The target was a lipoate–protein ligase from a Candidatus Diapherotrites archaeon, or possibly one domain of it: MYKIPQGKLVKIELDFDPKGKLIEAVKVTGDFFIYPEDSIRMIENRFMGLPLDKKFMAESLSGFLAENEIQVFGFSPEDLAHAILMAAGMEK

The starting binder was a nanobody, numbered here sequentially along its chain: QVQLQESGGGLVQAGGSLRLSCAASGNISSTDYMGWYRQAPGKEREFVAAILGSGLPAYADSVKGRFTISRDNAKNTVYLQMNSLKPEDTAVYYCASGNPAYWGQGTQVTVSS

Modelled complex:
């Protein structure tokens, strides 16, 4: 469970397979707004099975948000990908 | 619904090459990824490579420089070019799409020494 020290208050709870470097579950909480209201669960589900690769995760999320007309205020796809990698111990 | 059909597996000598194909049917969004995973006997399934509809790839460290993933969006097909194969690459290779919705039945790749 990790906080991002980049001035964005996002807490990541990450389950991942360190051998295969695959995301098994992620929970995102923190200081952000998301519309539609329950879309955070859709975002969390999008990450299941993705490789722990910053650009891949960010681009995948960006496309997902646009396709599903989800609006997020408080972090970018790149911020979230970075936070996930920090939670995995793969970035600072 | 999406159906995935793998092909291209087989027996090859170490140092050789194989090309796997995964044809997808059904409605796959251009933002969905397609990827390859493998499972050797007695081991957990591991990530090999994935590619977004945009063409952005990701690779496991163990295959970087040897494997290349590519995608033909017109044919809705993903390819895995496997070069410089090693005995440790021996596994059943699975094609997958979505998070984590659809899997193929797998194709056997056997690399003899």
């Amino acid at each position: 469970m990790y906080k991002i020290p980049q001035g964005k208050l996002v807490k990541i709870e990450l389950d991942f397979d360190p051998k295969g470097k695959l995301i098994e579950a992620v929970k995102v909480t923190g200081d952000f707004f998301i519309y539609p209201e329950d879309s955070i669960r859709m975002i969390e589900n999008r990450f299941m099975g993705l490789p722990l690769d910053k650009k891949f995760m960010a681009e995948s999320l960006s496309g997902f948000l646009a396709e599903n007309e989800i609006q997020v205020f408080g972090f970018s796809p790149e911020d979230l990908a970075h936070a996930i990698l920090m939670a995995a111990g793969m970035e600072k | 619904q999406v159906q995935l059909q793998e092909s291209g597996g087989g027996l090859v000598q170490a140092g050789g090459s194989l090309r796997l194909s995964c044809a997808a049917s059904g409605n796959i969004s251009s933002t969905d990824y397609m990827g390859w995973y493998r499972q050797a006997p007695g081991k957990e399934r591991e990530f090999v490579a994935a590619i977004l509809g945009s063409g952005l790839p990701a690779y496991a460290d163990s295959v970087k420089g040897r494997f290349t993933i590519s995608r033909d969006n017109a044919k809705n097909t993903v390819y895995l070019q496997m070069n410089s194969l090693k005995p440790e690459d021996t596994a059943v290779y699975y094609c997958a799409s979505g998070n984590p919705a659809y899997w193929g039945q797998g194709t056997q790749v056997t690399v003899s020494s």

The site centered on the target's helical residues Arg46, Phe56, Glu59, Ser60 and Glu67, along with Gly49, Leu50 and Pro51 in a loop and Leu22 on a strand. The nanobody's CDR1 loop met Arg46 and Glu67, CDR2 lay over Phe56, and framework residues reached Leu22. All structures and binding outcomes here were computed, and none was measured. Each mutant was built on, and compared with, the best design so far, called the template.

## Asp32 and Pro57

The first mutant, p.Asp32Gly with p.Pro57Ala, ranked lower than the starting design. Asp32 in CDR1 had formed a salt bridge with the target's Arg46, which glycine could not replace. Position 57 in CDR2 only grazed the target's Phe56 either way. The lost charge pair may have mattered, though either replacement could also have loosened its loop.

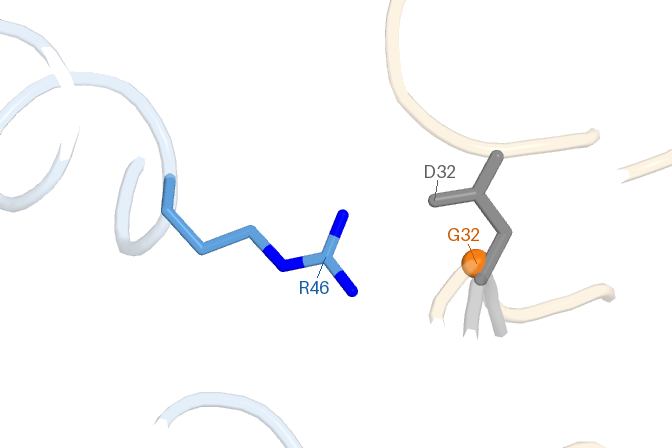
The p.Asp32Gly replacement beside Arg46, with the old side chain in gray, the new in orange and target residues in blue. These views use one predicted model apiece and draw its polar contacts as dashes; the text counts only contacts that most of the models share.

## Leu52 and Asn99

Computed binding fell sharply with p.Leu52Gly and p.Asn99Thr, and no reliable pose emerged. Leu52 in CDR2 had rested against the target's Phe56, Glu59 and Ser60, while Asn99 in CDR3 had only skimmed target residues 45 to 48. Removing leucine's nonpolar bulk seemed the likelier cause.

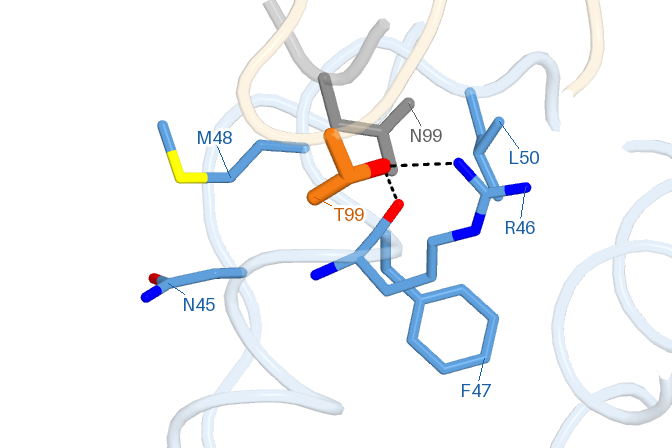
The p.Asn99Thr replacement near target residues Asn45, Arg46 and Met48.

## Tyr33 and Leu52

Together, p.Tyr33Trp and p.Leu52Asn underperformed badly in silico, leaving the pose uncertain. Tyr33 in CDR1 had covered the target's Leu50 and Phe56. A larger ring there, or a polar amide in place of leucine, could have disrupted this hydrophobic patch.

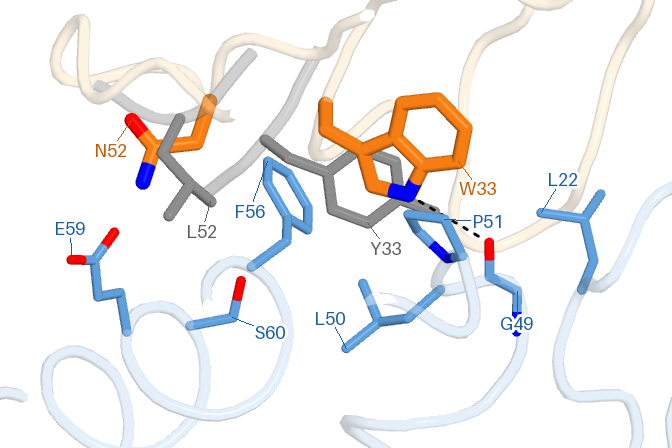
Replacements p.Tyr33Trp and p.Leu52Asn around the target's Leu50, Phe56 and Glu59.

## Ala50 and Asn99

The pairing of p.Ala50Ser and p.Asn99Asp was expected to hurt, and its placement was unresolved. Ala50 in CDR2 had touched the target's Phe56. Aspartate may have been unwelcome near the target's backbone carbonyls, but serine's part could not be separated out.

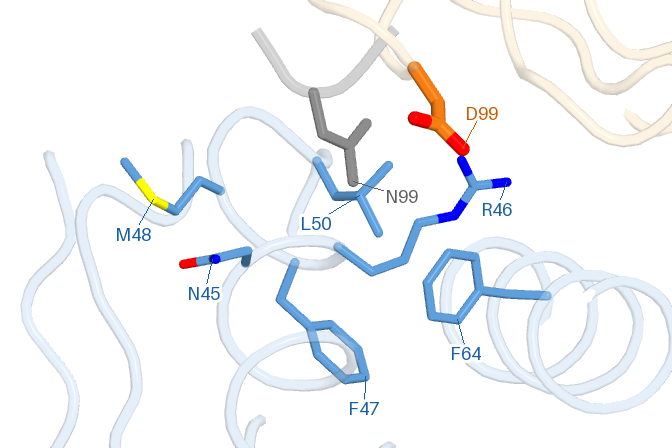
The p.Asn99Asp replacement, overlaid on the earlier pose, near target residues Asn45, Arg46 and Met48.

## Ala50

With p.Ala50Gln, computed binding went up. Glutamine kept alanine's contact with the target's Phe56 and added a hydrogen bond to the backbone of Gly49, suggesting that its length and polar tip suited this spot. The gain came despite losses: the binder's Tyr33 left Phe56, and its Tyr37 let go of Leu22 and Gly49. This mutant became the template.

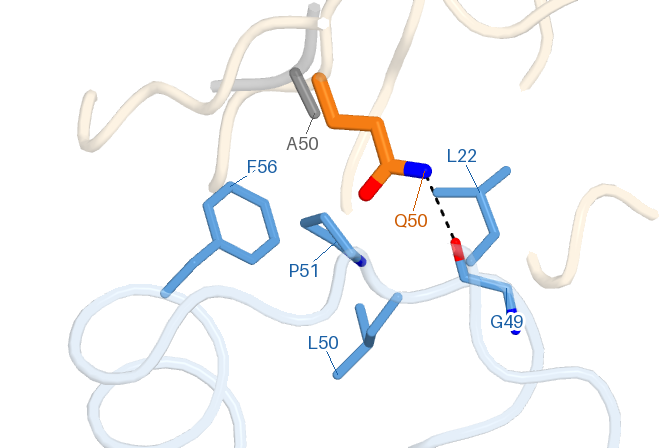
The p.Ala50Gln replacement beside the target's Gly49 and Phe56.

## Thr31 and Asn99

A mutant carrying p.Thr31Gln and p.Asn99Trp ranked far lower and had no dependable pose. Thr31 in CDR1 had sat against the target's Gly63 while hydrogen bonding to Arg46 and Glu67. Glutamine may have been too long for that niche, or tryptophan too bulky for position 99.

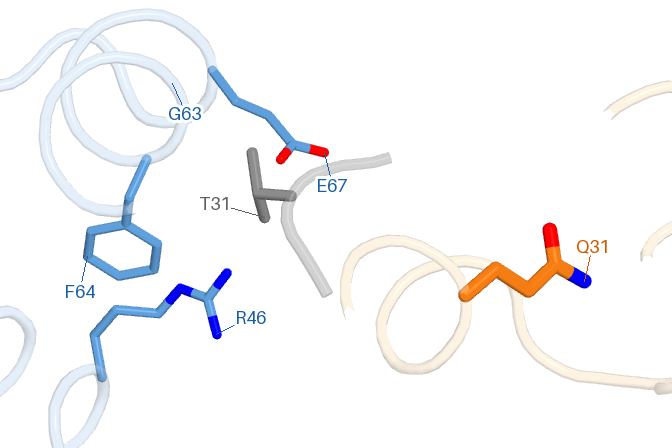
The p.Thr31Gln replacement, overlaid on the earlier pose, among the target's Arg46, Gly63 and Glu67.

## Gln50 and Ile51

Introducing p.Gln50Tyr and p.Ile51Trp drove computed binding far down, with no convincing complex. Tyrosine removed the amide that had reached the target's Gly49. Ile51 had hardly met the target's Phe56, so any harm from tryptophan may have come through reshaping CDR2.

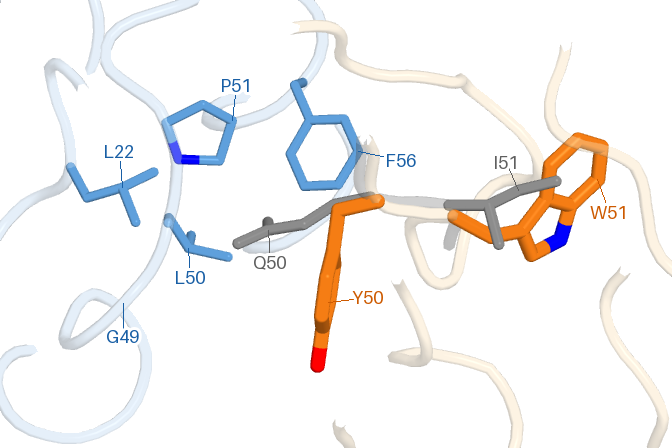
Replacements p.Gln50Tyr and p.Ile51Trp, overlaid on the earlier pose, near the target's Gly49 and Phe56.

## Ser54

The p.Ser54Met mutant ranked about level with the template, which was kept. Ser54 in CDR2 had hydrogen bonded to the target's Glu59, whereas methionine lay against the target's Met42 in a different pose. The tie therefore said little about how methionine would suit the original arrangement.

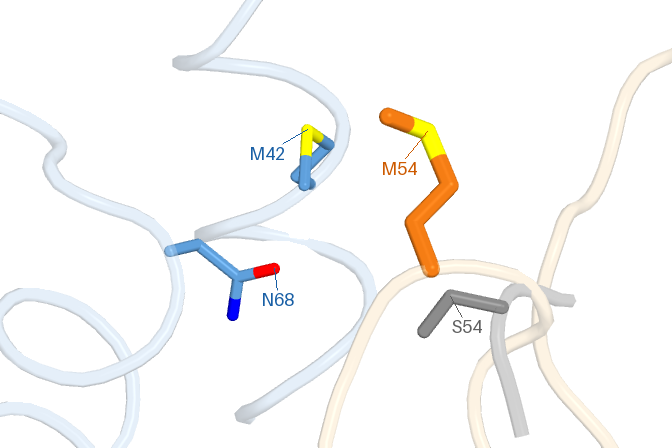
The p.Ser54Met replacement near the target's Met42 and Asn68, with the old binder overlaid on the new pose.

## Thr31 and Asp32

The combination of p.Thr31Asp and p.Asp32Tyr underperformed in silico. Asp31 kept the backbone hydrogen bond to the target's Arg46, but lost threonine's contact with Gly63 and bond to Glu67. It also set a negative charge beside Glu67, making repulsion a plausible explanation. Position 32 only brushed Arg46, both in this template and as tyrosine.

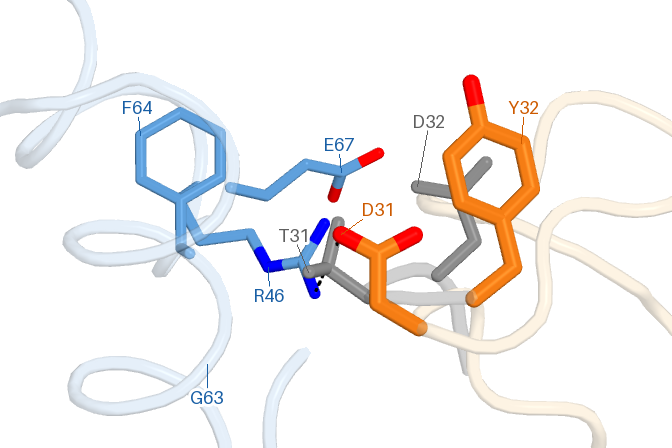
Replacements p.Thr31Asp and p.Asp32Tyr near the target's Arg46 and Glu67.

## Tyr33 and Asn99

A mutant with p.Tyr33Pro and p.Asn99Gln outperformed the template in silico. Tyr33 had contacted the target's Leu50 and bonded to the Met48 backbone; proline settled on Phe56 instead. Gln99, one methylene longer than asparagine, lay against the target's Arg46 and hydrogen bonded to the backbone of Asn45, Arg46 and Met48. That extra reach plausibly helped, although neither replacement was tested alone. Both were carried forward.

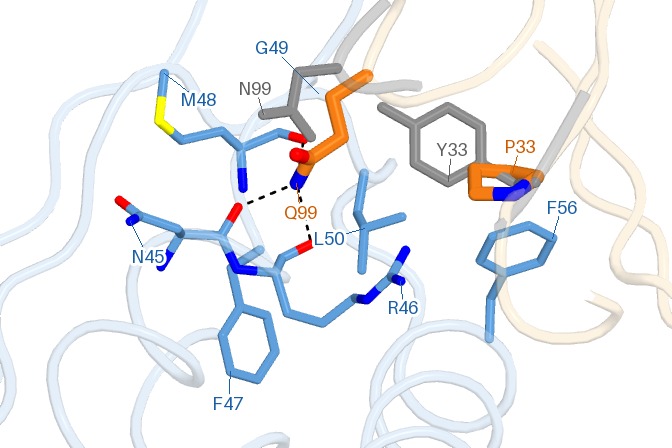
Replacements p.Asn99Gln and p.Tyr33Pro by the target's Asn45, Arg46, Met48 and Phe56.

## Leu52

On its own, p.Leu52Ile was expected to hurt greatly, and it yielded no trustworthy pose. Isoleucine matches leucine in size and greasiness but branches closer to the backbone. The fit against the target's Phe56, Glu59 and Ser60 thus appeared to depend on leucine's exact shape.

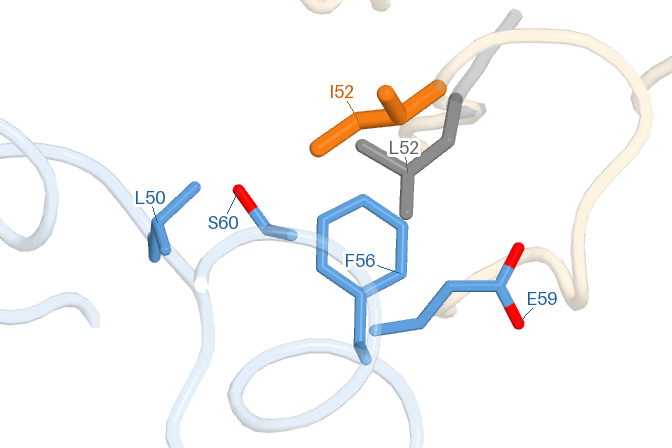
The p.Leu52Ile replacement, overlaid on the earlier pose, facing the target's Phe56, Glu59 and Ser60.

## Ser29 and Leu52

With p.Ser29Asn and p.Leu52Tyr, the design ranked much lower and could not be placed reliably. Ser29 in CDR1 had hydrogen bonded to the target's Glu67. Asparagine might have disturbed that bond, but a large ring in leucine's close-fitting spot could have been enough.

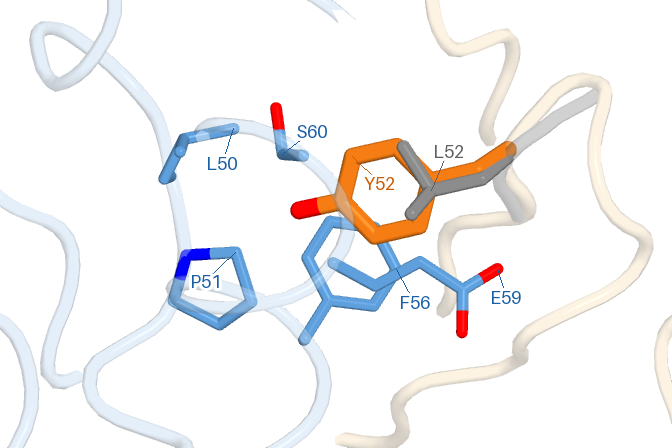
The p.Leu52Tyr replacement, overlaid on the earlier pose, near the target's Phe56, Glu59 and Ser60.

## Ser54 and Pro57

Computed binding dropped steeply for p.Ser54Tyr with p.Pro57Leu, and the pose became doubtful. The mutant gave up both the small hydroxyl side chain that bonded to the target's Glu59 and a proline that may have braced CDR2. Either loss could have been responsible.

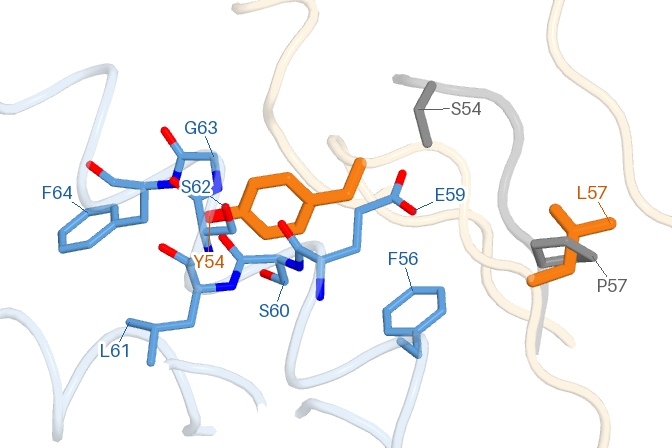
Replacements p.Ser54Tyr and p.Pro57Leu, overlaid on the earlier pose, near the target's Phe56 and Glu59.

## Pro57

The single replacement p.Pro57Val ranked lower. Like proline, valine scarcely reached the target's Phe56, so direct contacts did not explain the result. Elsewhere, the binder's Pro33 gained contact with Leu50 and its framework Phe47 lost Pro51, hinting that Pro57 acted indirectly through loop shape.

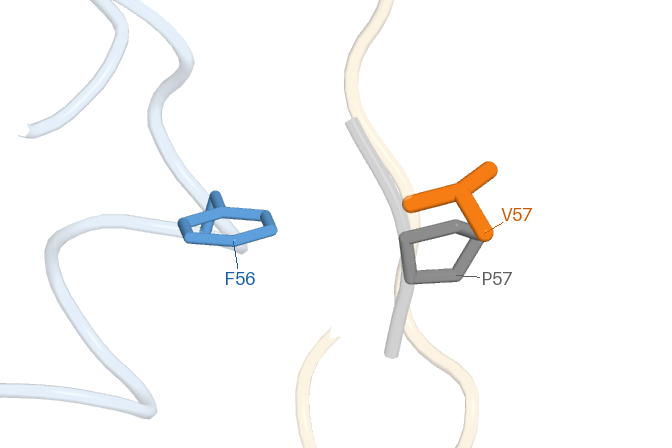
The p.Pro57Val replacement near the target's Phe56.

## Leu52 and Gln99

The p.Leu52Val and p.Gln99Phe mutant underperformed by a wide margin in silico, without a credible pose. Valine shared isoleucine's early branching, and phenylalanine could not make Gln99's side-chain hydrogen bonds to the target backbone. Both replacements were plausible liabilities.

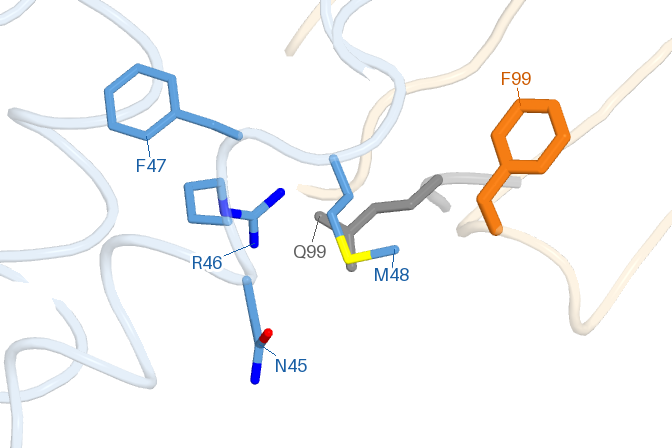
The p.Gln99Phe replacement, overlaid on the earlier pose, beside the target's Asn45, Arg46 and Met48.

## Leu52 and Ala58

Combining p.Leu52Ile with p.Ala58Asn was expected to hurt severely, and the pose was again unsettled. Ala58 in CDR2 had nestled against the target's Pro51 and Phe56. Since isoleucine alone had already caused a large drop, little could be learned about asparagine.

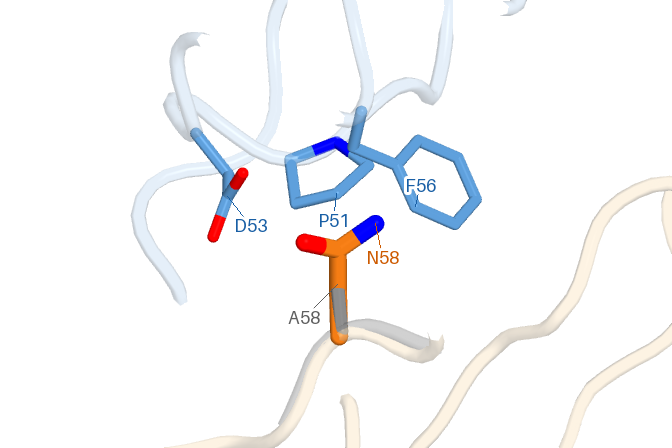
The p.Ala58Asn replacement, overlaid on the earlier pose, near the target's Pro51, Asp53 and Phe56.

## Thr31 and Pro100

With p.Thr31Ser and p.Pro100Arg, the mutant ranked higher and became the template. Ser31 kept threonine's hydrogen bonds to the target's Arg46 and Glu67, added further bonds to both and to Ser60, and lay against Ser60, Gly63 and Phe64. The binder's Ser30 also gained a bond to Glu67, and its Pro33 reached Leu50. Shedding a methyl group perhaps let CDR1 sit closer. Arg100 in CDR3 only skirted the target's Leu22, Ile23 and Gly49, where proline had made no steady contact, but its contribution could not be ruled out.

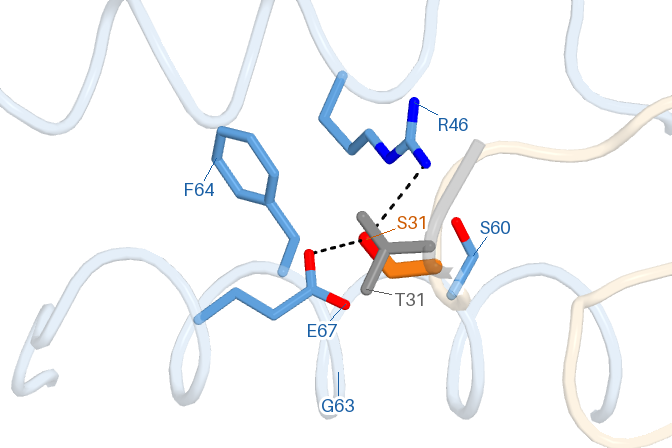
The p.Thr31Ser replacement among the target's Arg46, Ser60, Gly63, Phe64 and Glu67.

## What the predictions favored

The best design carried p.Thr31Ser, p.Tyr33Pro, p.Ala50Gln, p.Asn99Gln and p.Pro100Arg. It ranked far higher than the start and had a confidently modelled interface: QVQLQESGGGLVQAGGSLRLSCAASGNISSSDPMGWYRQAPGKEREFVAQILGSGLPAYADSVKGRFTISRDNAKNTVYLQMNSLKPEDTAVYYCASGQRAYWGQGTQVTVSS

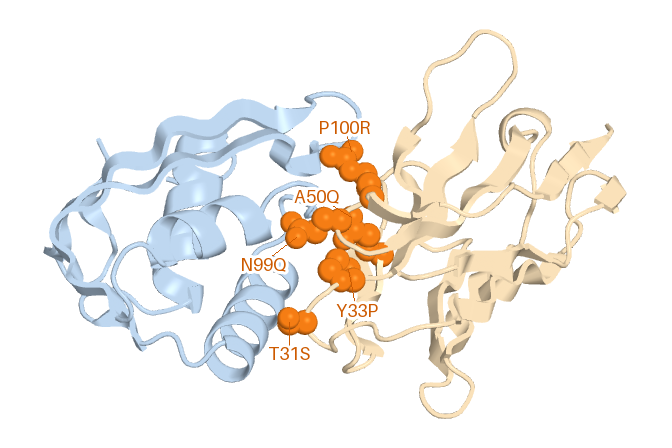
The final complex, with the target in pale blue, the binder in pale orange and side chains that differ from the start as orange spheres.

The predictions favored close-fitting nonpolar cover for the target's Phe56, supplied by the binder's Leu52 along with Pro33, Leu56 and Ala58, while framework Phe47 covered the target's Leu22 and Pro51. Around that core, they favored glutamines at binder positions 50 and 99, long enough to reach the target's backbone at Gly49 and at Asn45, Arg46 and Met48. Small hydroxyl side chains suited the acidic residues, with binder serines 29 to 31 meeting Glu67 and Ser54 meeting Glu59, while Asp32 paired with the target's Arg46.

The clearest things to avoid were replacing the binder's Leu52, even with isoleucine, and giving up Pro57. On weaker evidence from paired replacements, the predictions also disfavored a long or acidic side chain at position 31 and aromatic rings at 50 or 99.